Interviewer: What chemical problem does this site pose?

Designer: The target is a DUF4879 domain-containing protein from Pseudoalteromonas. Its site spreads across strands and loops, mixing aromatic and aliphatic side chains with acids and exposed backbone. A binder has to cover the greasy parts while compensating any polar groups it takes away from water. All the structures and binding outcomes here are computed, not measured.

Interviewer: The target sequence is: MAPATGITYFEFGLVRSQFGGDQTILAGDFSTGTNHGGSYLYVYAWQVGYGNPNNATMNGVSKSAALREARCGSDLHRCQAGETVTGWLYGWDFTGQSAGQVKASANSVASPFGYWSDSLYIN

The starting minibinder, 64 residues long, is: MSEKLNRFAAENSLLYIQFAEIFNKAYLKANGGKLSGEQFKAIRAEAFEAFLEYARAYLKSKGQ

Computed backbone of the complex, before any changes:
């Protein structure tokens, strides 16, 4: 196998909550615009390439990723047996939080090495 | 952005990621494997606009 490739993409992609439902986050969005929160609040990020997610923070609360799902192919589909992992879907459980800024980051574990981050205001 | 375009973008966010990765890889190569925060913002905006151009053409071809 060719050597692993480090991170080439890391951005928030989905927010999921009782009040706001499932909201896909677009690249141009700096906020959800729609109110979230309630009995649950989950925030997800997509990563292409090999790296480790750091704790994400929201309103002073730090959490490790509750979901680290390996993904495959250029379209980040669910992996089939024998496929080479190309990326990850990460999920953080911020249940109990209301509106606020969420920040997440990851560090590459292969070339190209680097620090990747994203920020999103959740209403 | 029109409702149809917004819906397309939301339903095809993984395709956007492919656009974004292509741009990120090219800029990383051109900049010695490193991107600044300002470069990242510009690349993200450029990649999203390229994705929207594709989306607009696709919707037009479907009469939408």
């Amino acid at each position: 196998m060719a050597p692993a490739t480090g991170i080439t993409y890391f951005e928030f992609g989905l927010v999921r909550s009782q009040f706001g439902g499932d909201q896909t986050i677009l690249a141009g969005d700096f906020s959800t615009g729609t109110n979230h929160g309630g009995s649950y609040l989950y925030v997800y990020a997509w990563q292409v390439g090999y790296g480790n997610p750091n704790n994400a923070t929201m309103n002073g609360v730090s959490k490790s990723a509750a979901l680290r799902e390996a993904r495959c192919g250029s379209d980040l589909h669910r992996c089939q047996a024998g496929e080479t992992v190309t990326g990850w879907l990460y999920g953080w459980d911020f249940t109990g939080q209301s509106a606020g800024q969420v920040k997440a980051s990851a560090n590459s574990v292969a070339s190209p090495f680097g620090y990747w981050s994203d920020s999103l205001y959740i209403n | 952005m029109s409702e149809k375009l917004n819906r397309f973008a939301a339903e095809n966010s993984l395709l956007y990621i492919q656009f974004a990765e292509i741009f990120n890889k090219a800029y990383l190569k051109a900049n010695g494997g490193k991107l600044s925060g300002e470069q990242f913002k510009a690349i993200r905006a450029e990649a999203f606009e390229a994705f929207l151009e594709y989306a607009r053409a696709y919707l037009k071809s479907k009469g939408q």

That is our first reference, and each trial mutates the best design so far. Would N24M/K25E be preferred over it for engaging the target?

Designer: No, the reference is predicted to bind far better. On binder helix 2, Asn24 hydrogen-bonds to the backbone of target Thr8 and rests against target Trp116, while Lys25 lies against the same threonine. The variant has no reliable placement. Methionine cannot replace that hydrogen bond, and glutamate reverses a charge, so either could be responsible.

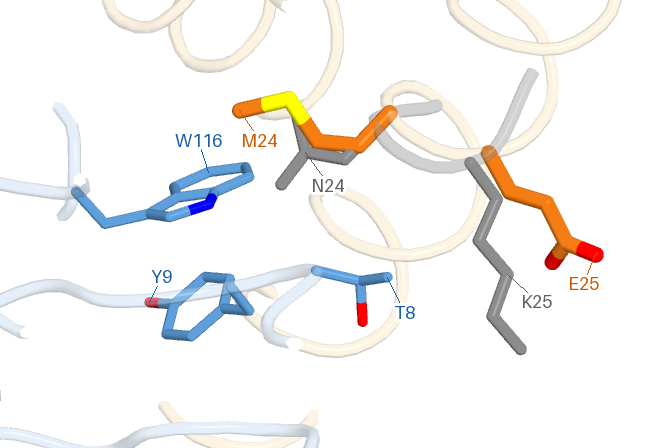
N24M/K25E laid onto the reference pose near target Thr8, Tyr9 and Trp116, with old side chains gray, new ones orange and target residues blue. Throughout, dashed lines are the polar contacts of just the one model drawn; the discussion ignores those that don't recur across predictions.

Interviewer: Does S13Q/G37S raise, lower or preserve binding?

Designer: It raises predicted binding and becomes the reference. On binder helix 2, Ser13 only grazes target Thr24. The longer glutamine settles against target Gly13 and Thr24, and hydrogen-bonds to target Trp46 and the backbone of target Gly13 and Ile25. Binder Gln18 also gains a hydrogen bond to target Ser74. Position 37, on helix 3, makes no lasting contact either way, so glutamine looks the likelier contributor, though it is not isolated.

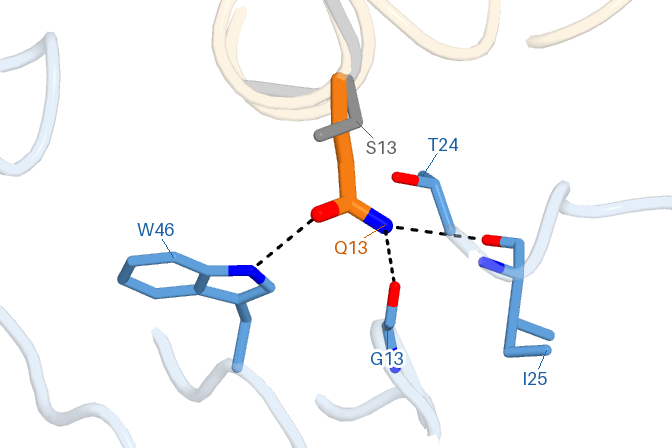
S13Q with target Gly13, Thr24, Ile25 and Trp46.

Interviewer: Does R44M leave affinity intact?

Designer: No, predicted affinity drops sharply. Arg44, on binder helix 3, forms salt bridges with target Glu11 and Asp118 and touches target Ala27. Methionine is long but has no charge to offer those acids, which probably explains why no convincing complex emerges.

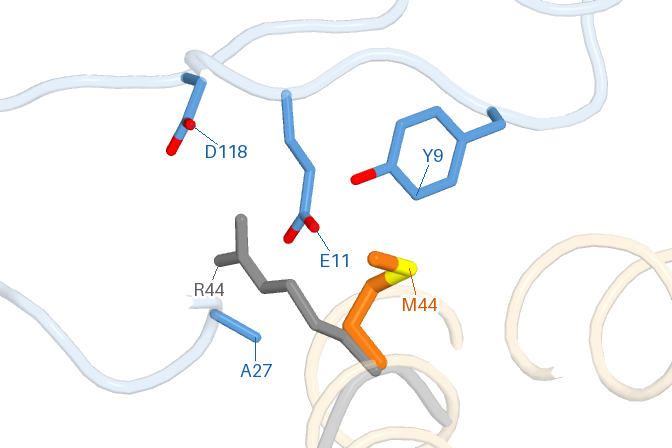
R44M laid onto the reference pose near target Glu11, Ala27 and Asp118.

Interviewer: What happens to binding with L14E?

Designer: It likely goes far down. Leu14, on binder helix 2, nestles against target Trp46 and Leu76, whereas the variant finds no dependable position. Pressing a carboxylate onto those hydrophobic side chains would presumably strip away its water with little in return.

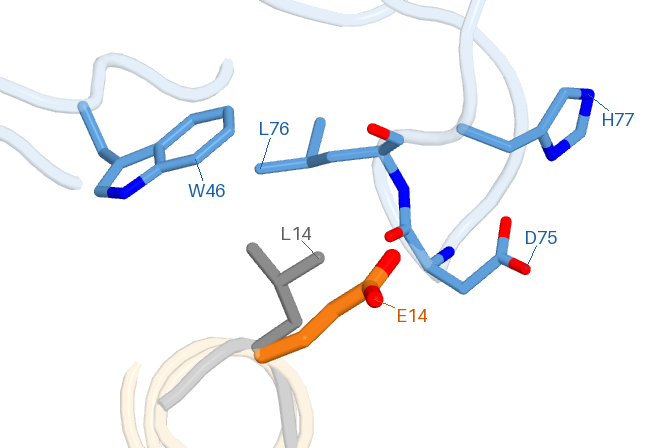
L14E laid onto the reference pose near target Trp46, Asp75 and Leu76.

Interviewer: In which direction does R44P push binding?

Designer: Steeply downward in the prediction, with no trustworthy bound arrangement. Proline cannot make the salt bridges to target Glu11 and Asp118, and may also distort binder helix 3. Since helix-friendly methionine fails too, losing arginine's interactions is the simpler explanation.

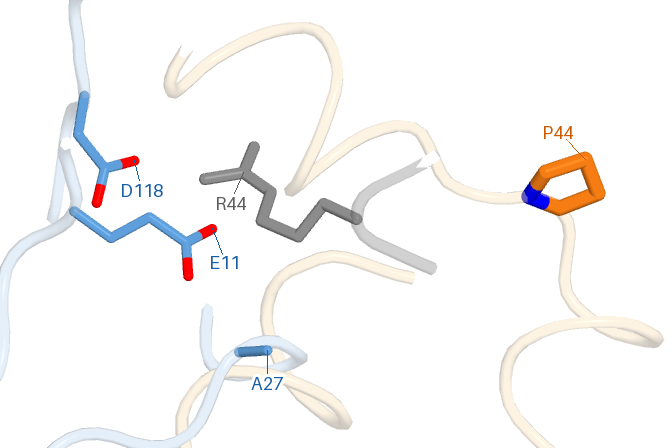
R44P laid onto the reference pose near target Glu11, Ala27 and Asp118.

Interviewer: Does I17L/L28I make the binder stick better?

Designer: No, modelled binding is far worse, and the placement becomes uncertain. On helix 2, binder Ile17 fits among target Tyr9, Trp46 and Leu76, while binder Leu28 meets target Pro112. Both mutations keep size and hydrophobicity but move a branch point, suggesting that shape matters at one position or both.

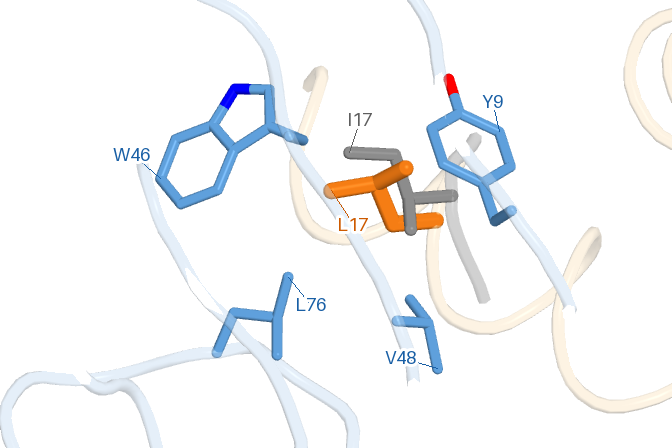
I17L with target Tyr9, Trp46, Val48 and Leu76.

Interviewer: Would I17L/R44H be preferred over the reference?

Designer: No, the reference is expected to bind far better. The variant has no credible docking. Histidine is shorter than arginine and mostly neutral, so it probably cannot bridge target Glu11 and Asp118. Other replacements of binder Arg44 are damaging alone, so this says little about leucine at 17.

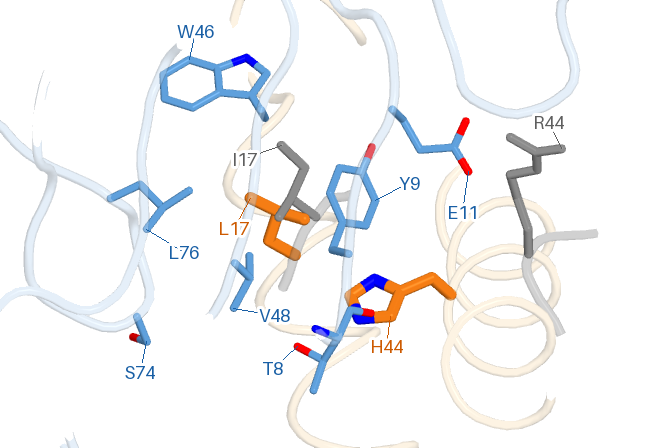
I17L/R44H with target Tyr9, Glu11, Trp46 and Leu76.

Interviewer: Does Q18M/A20I raise, lower or preserve binding?

Designer: It greatly lowers predicted binding, leaving the complex unresolved. On helix 2, binder Gln18 hydrogen-bonds to target Ser74 and touches target Asp75, while binder Ala20 sits against target Tyr9. Methionine gives up those hydrogen bonds, and isoleucine may crowd the tyrosine ring, but the effects cannot be separated.

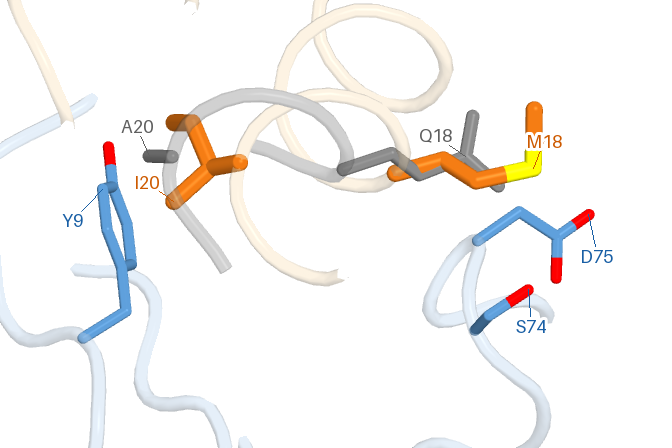
Q18M/A20I with target Tyr9, Ser74 and Asp75.

Interviewer: Does E21V leave affinity intact?

Designer: No, predicted affinity actually increases greatly, making this the new reference. Glu21, on binder helix 2, hydrogen-bonds to target Thr8 and leans on target Val48. Valine keeps only the Val48 contact, and binder Gln18 loses a hydrogen bond to target Ser74 and its contact with target Asp75. The likely lesson is that a compact nonpolar group suits this spot, where one hydrogen bond may not repay partly burying a charge.

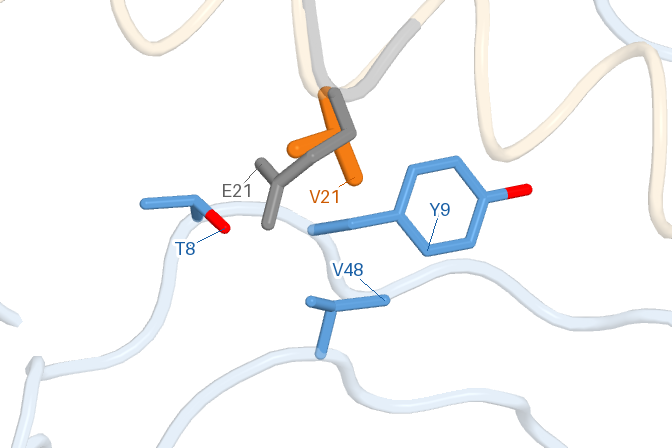
E21V with target Thr8, Tyr9 and Val48.

Interviewer: What happens with L28Y/F40V?

Designer: Binding likely falls a long way. Binder Leu28 only skims the target in this reference, and tyrosine adds packing and a hydrogen bond to target Trp116. On helix 3, however, binder Phe40 covers that tryptophan, and valine loses the contact. That loss may outweigh the gain, although tyrosine could carry its own cost.

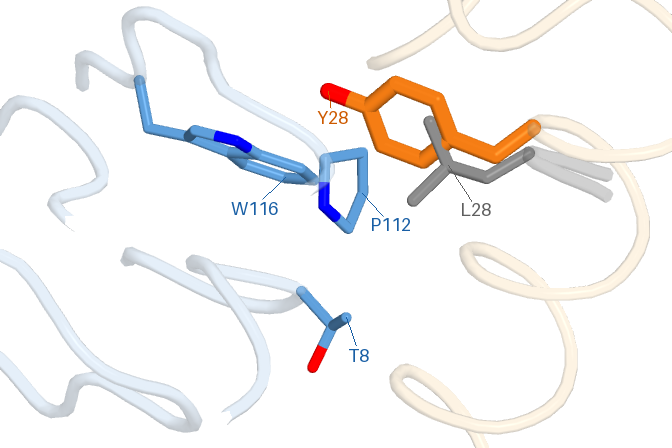
L28Y with target Thr8, Pro112 and Trp116.

Interviewer: In which direction does F48E push binding?

Designer: Strongly downward, as modelled. Phe48, on binder helix 3, rests on target Ala27, while glutamate merely brushes target Gly28. Despite some gains elsewhere, binder Tyr16 loses its hydrogen bond to target Glu11, and binder Arg44 leaves target Ala27. This target loop seems to favor a broad nonpolar partner.

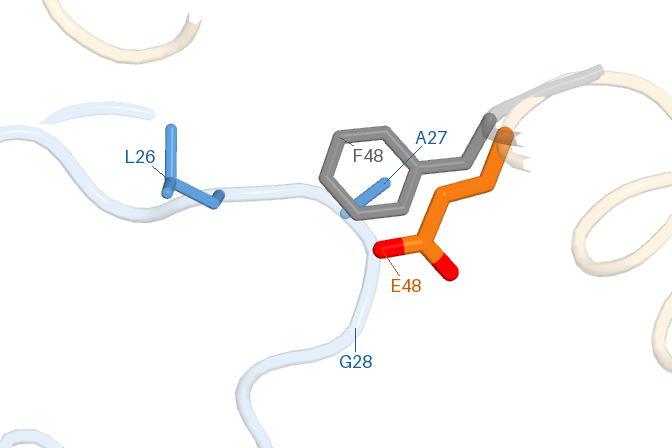
F48E with target Leu26, Ala27 and Gly28.

Interviewer: Does F40Q make the binder stick better?

Designer: Yes, it improves predicted binding and becomes the reference. Glutamine keeps phenylalanine's contact with target Trp116 and adds hydrogen bonds to the backbone of target Tyr115 and Ser117. Binder Tyr16, Asn24 and Leu28 also gain packing. Glutamine apparently has enough length to lie along the ring while its amide satisfies the neighboring backbone.

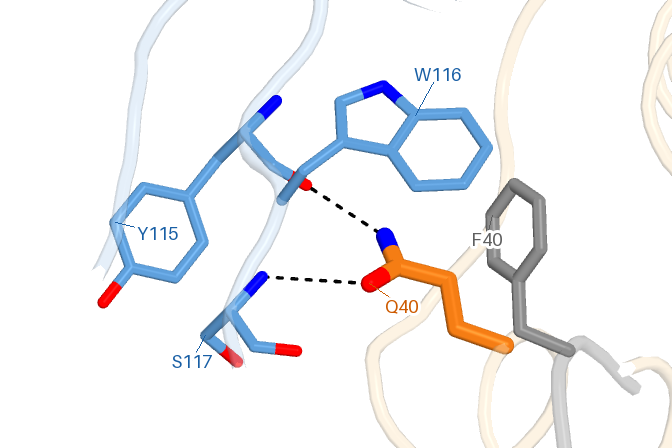
F40Q with target Tyr115, Trp116 and Ser117.

Interviewer: Would Q18K be preferred over that reference?

Designer: No, neither is predicted to bind better, so the reference stays. Binder Gln18 now simply rests against target Ser74, and lysine does likewise. Binder Arg44 gains a hydrogen bond to the backbone of target Phe10, without evident benefit.

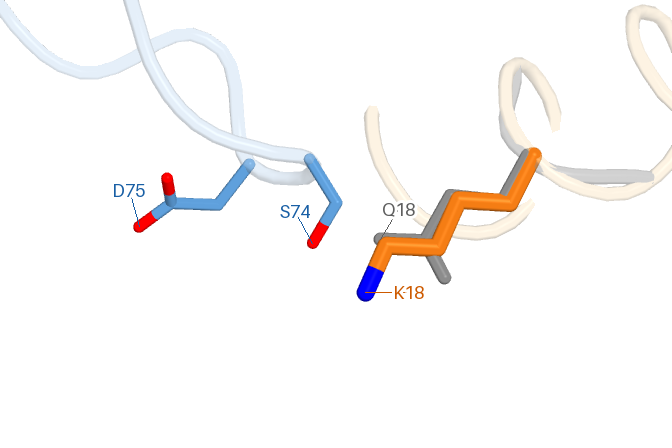
Q18K with target Ser74 and Asp75.

Interviewer: Does L35V raise, lower or preserve binding?

Designer: It preserves computed binding and is not carried forward. Leu35, in a binder loop, touches target Trp116, and the shorter valine does not. That contact seems dispensable, perhaps because other binder side chains also cover the ring.

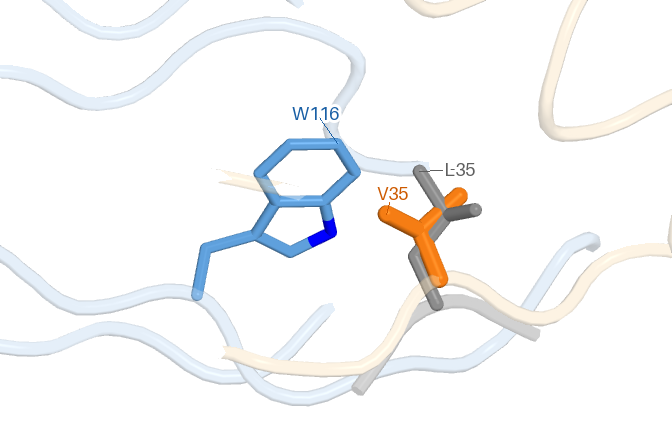
L35V with target Trp116.

Interviewer: Does Q13N leave affinity intact?

Designer: Yes, predicted affinity is intact, and the reference stands. Asparagine still meets target Thr24 but loses glutamine's hydrogen bonds to target Gly13, Ile25 and Trp46. The contacts do not explain this tolerance, and it cautions against crediting those bonds for the earlier S13Q/G37S gain.

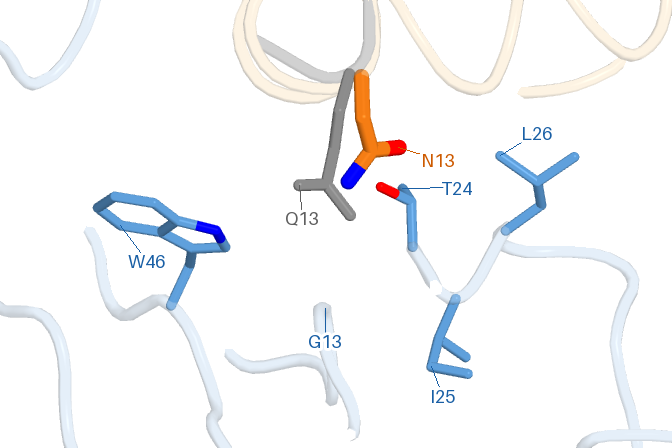
Q13N with target Gly13, Thr24, Ile25 and Trp46.

Interviewer: What happens with I17A/L35P?

Designer: Binding likely drops a great deal. Alanine at binder position 17 keeps target Tyr9 but loses target Trp46 and Leu76, while proline retains leucine's contact with target Trp116. A few new contacts elsewhere do not compensate. A hollow left by isoleucine is the plausible cause, though proline could also strain the binder loop.

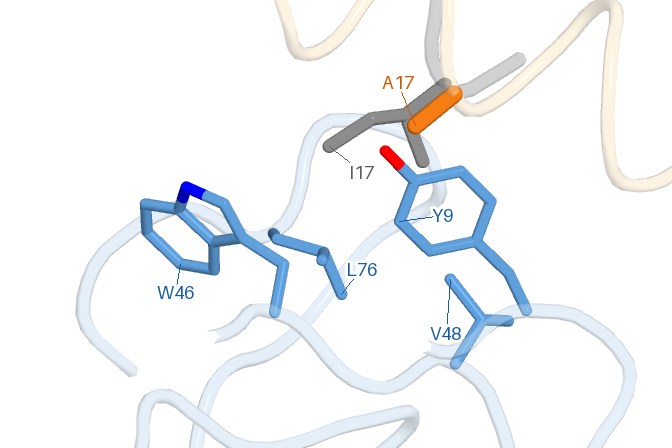
I17A with target Tyr9, Trp46, Val48 and Leu76.

Interviewer: In which direction does A10E push binding?

Designer: Nowhere; predicted binding stays put, as does the reference. Ala10, on binder helix 1, touches target Thr24, and glutamate reaches target Leu26 as well. Its carbon stem may supply that contact while its charge stays in water.

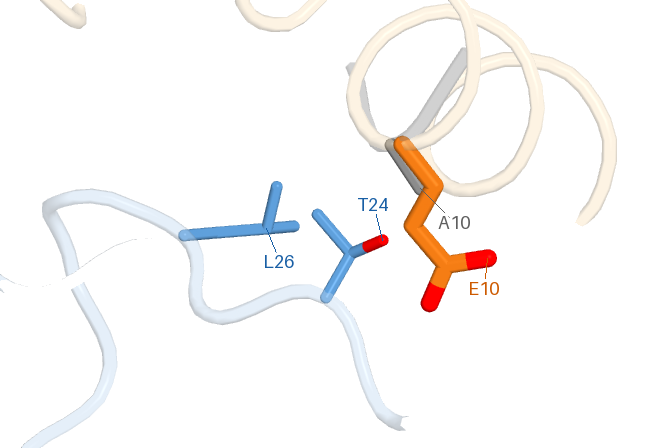
A10E with target Thr24 and Leu26.

Interviewer: Does A10E/Y27K make the binder stick better?

Designer: No, modelled binding stays roughly level, and neither mutation is kept. Glutamate again adds target Leu26 to the contact with target Thr24. Binder position 27, on helix 2, has no persistent contact as tyrosine or lysine, which probably explains its tolerance.

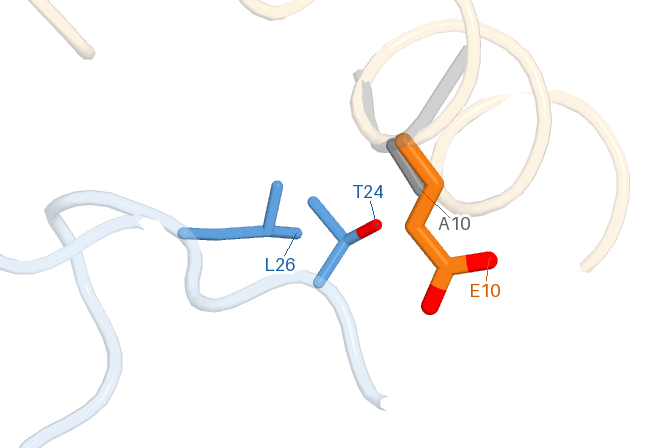
A10E, from A10E/Y27K, with target Thr24 and Leu26.

Interviewer: Would S37T be preferred over the reference?

Designer: No, they are expected to bind about equally, so serine stays. Either side chain on binder helix 3 only grazes target Tyr115 and Ser117, apparently leaving the extra methyl little to do. Binder Arg44 adds contacts with target Phe10 and Asp118 to no clear effect.

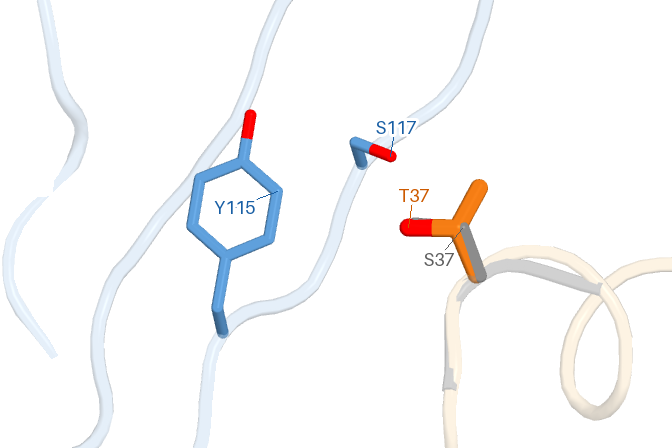
S37T with target Tyr115 and Ser117.

Interviewer: Which design is best overall?

Designer: The one carrying S13Q/E21V/G37S/F40Q. It is predicted to bind far better than the start, with a confidently modelled interface.

Its sequence is: MSEKLNRFAAENQLLYIQFAVIFNKAYLKANGGKLSSEQQKAIRAEAFEAFLEYARAYLKSKGQ

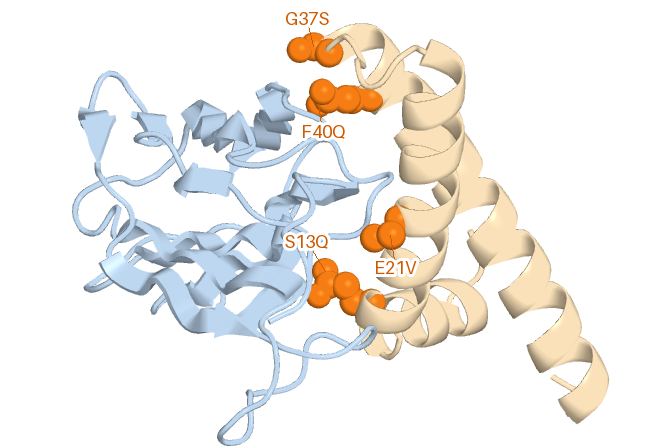
The final complex, with the target pale blue, the binder pale orange and side chains that differ from the start as orange spheres.

Interviewer: What does this target want from a binder?

Designer: The predictions favor a nonpolar face on helix 2, with binder Leu14, Ile17, Ala20 and Val21 covering target Tyr9, Trp46, Val48 and Leu76. On helix 3, they favor a large hydrophobe like Phe48 against the target loop from Leu26 to Gly28.

Around those patches, they favor well-placed polar groups: binder Arg44 between target Glu11 and Asp118, and binder Gln40 along target Trp116 and its neighboring backbone. Binder Tyr16 and Asn24 hydrogen-bond to target Glu11 and Thr8 respectively, though neither is mutated alone. Position 13 accepts either amide, and positions 10, 18, 27, 35 and 37 allow some variation.

They disfavor glutamate at binder positions 14, 21 and 48, and every replacement tried for Arg44. Reshaping position 17, enlarging 20 or shortening 40 also looks risky, although that evidence comes only from paired mutations.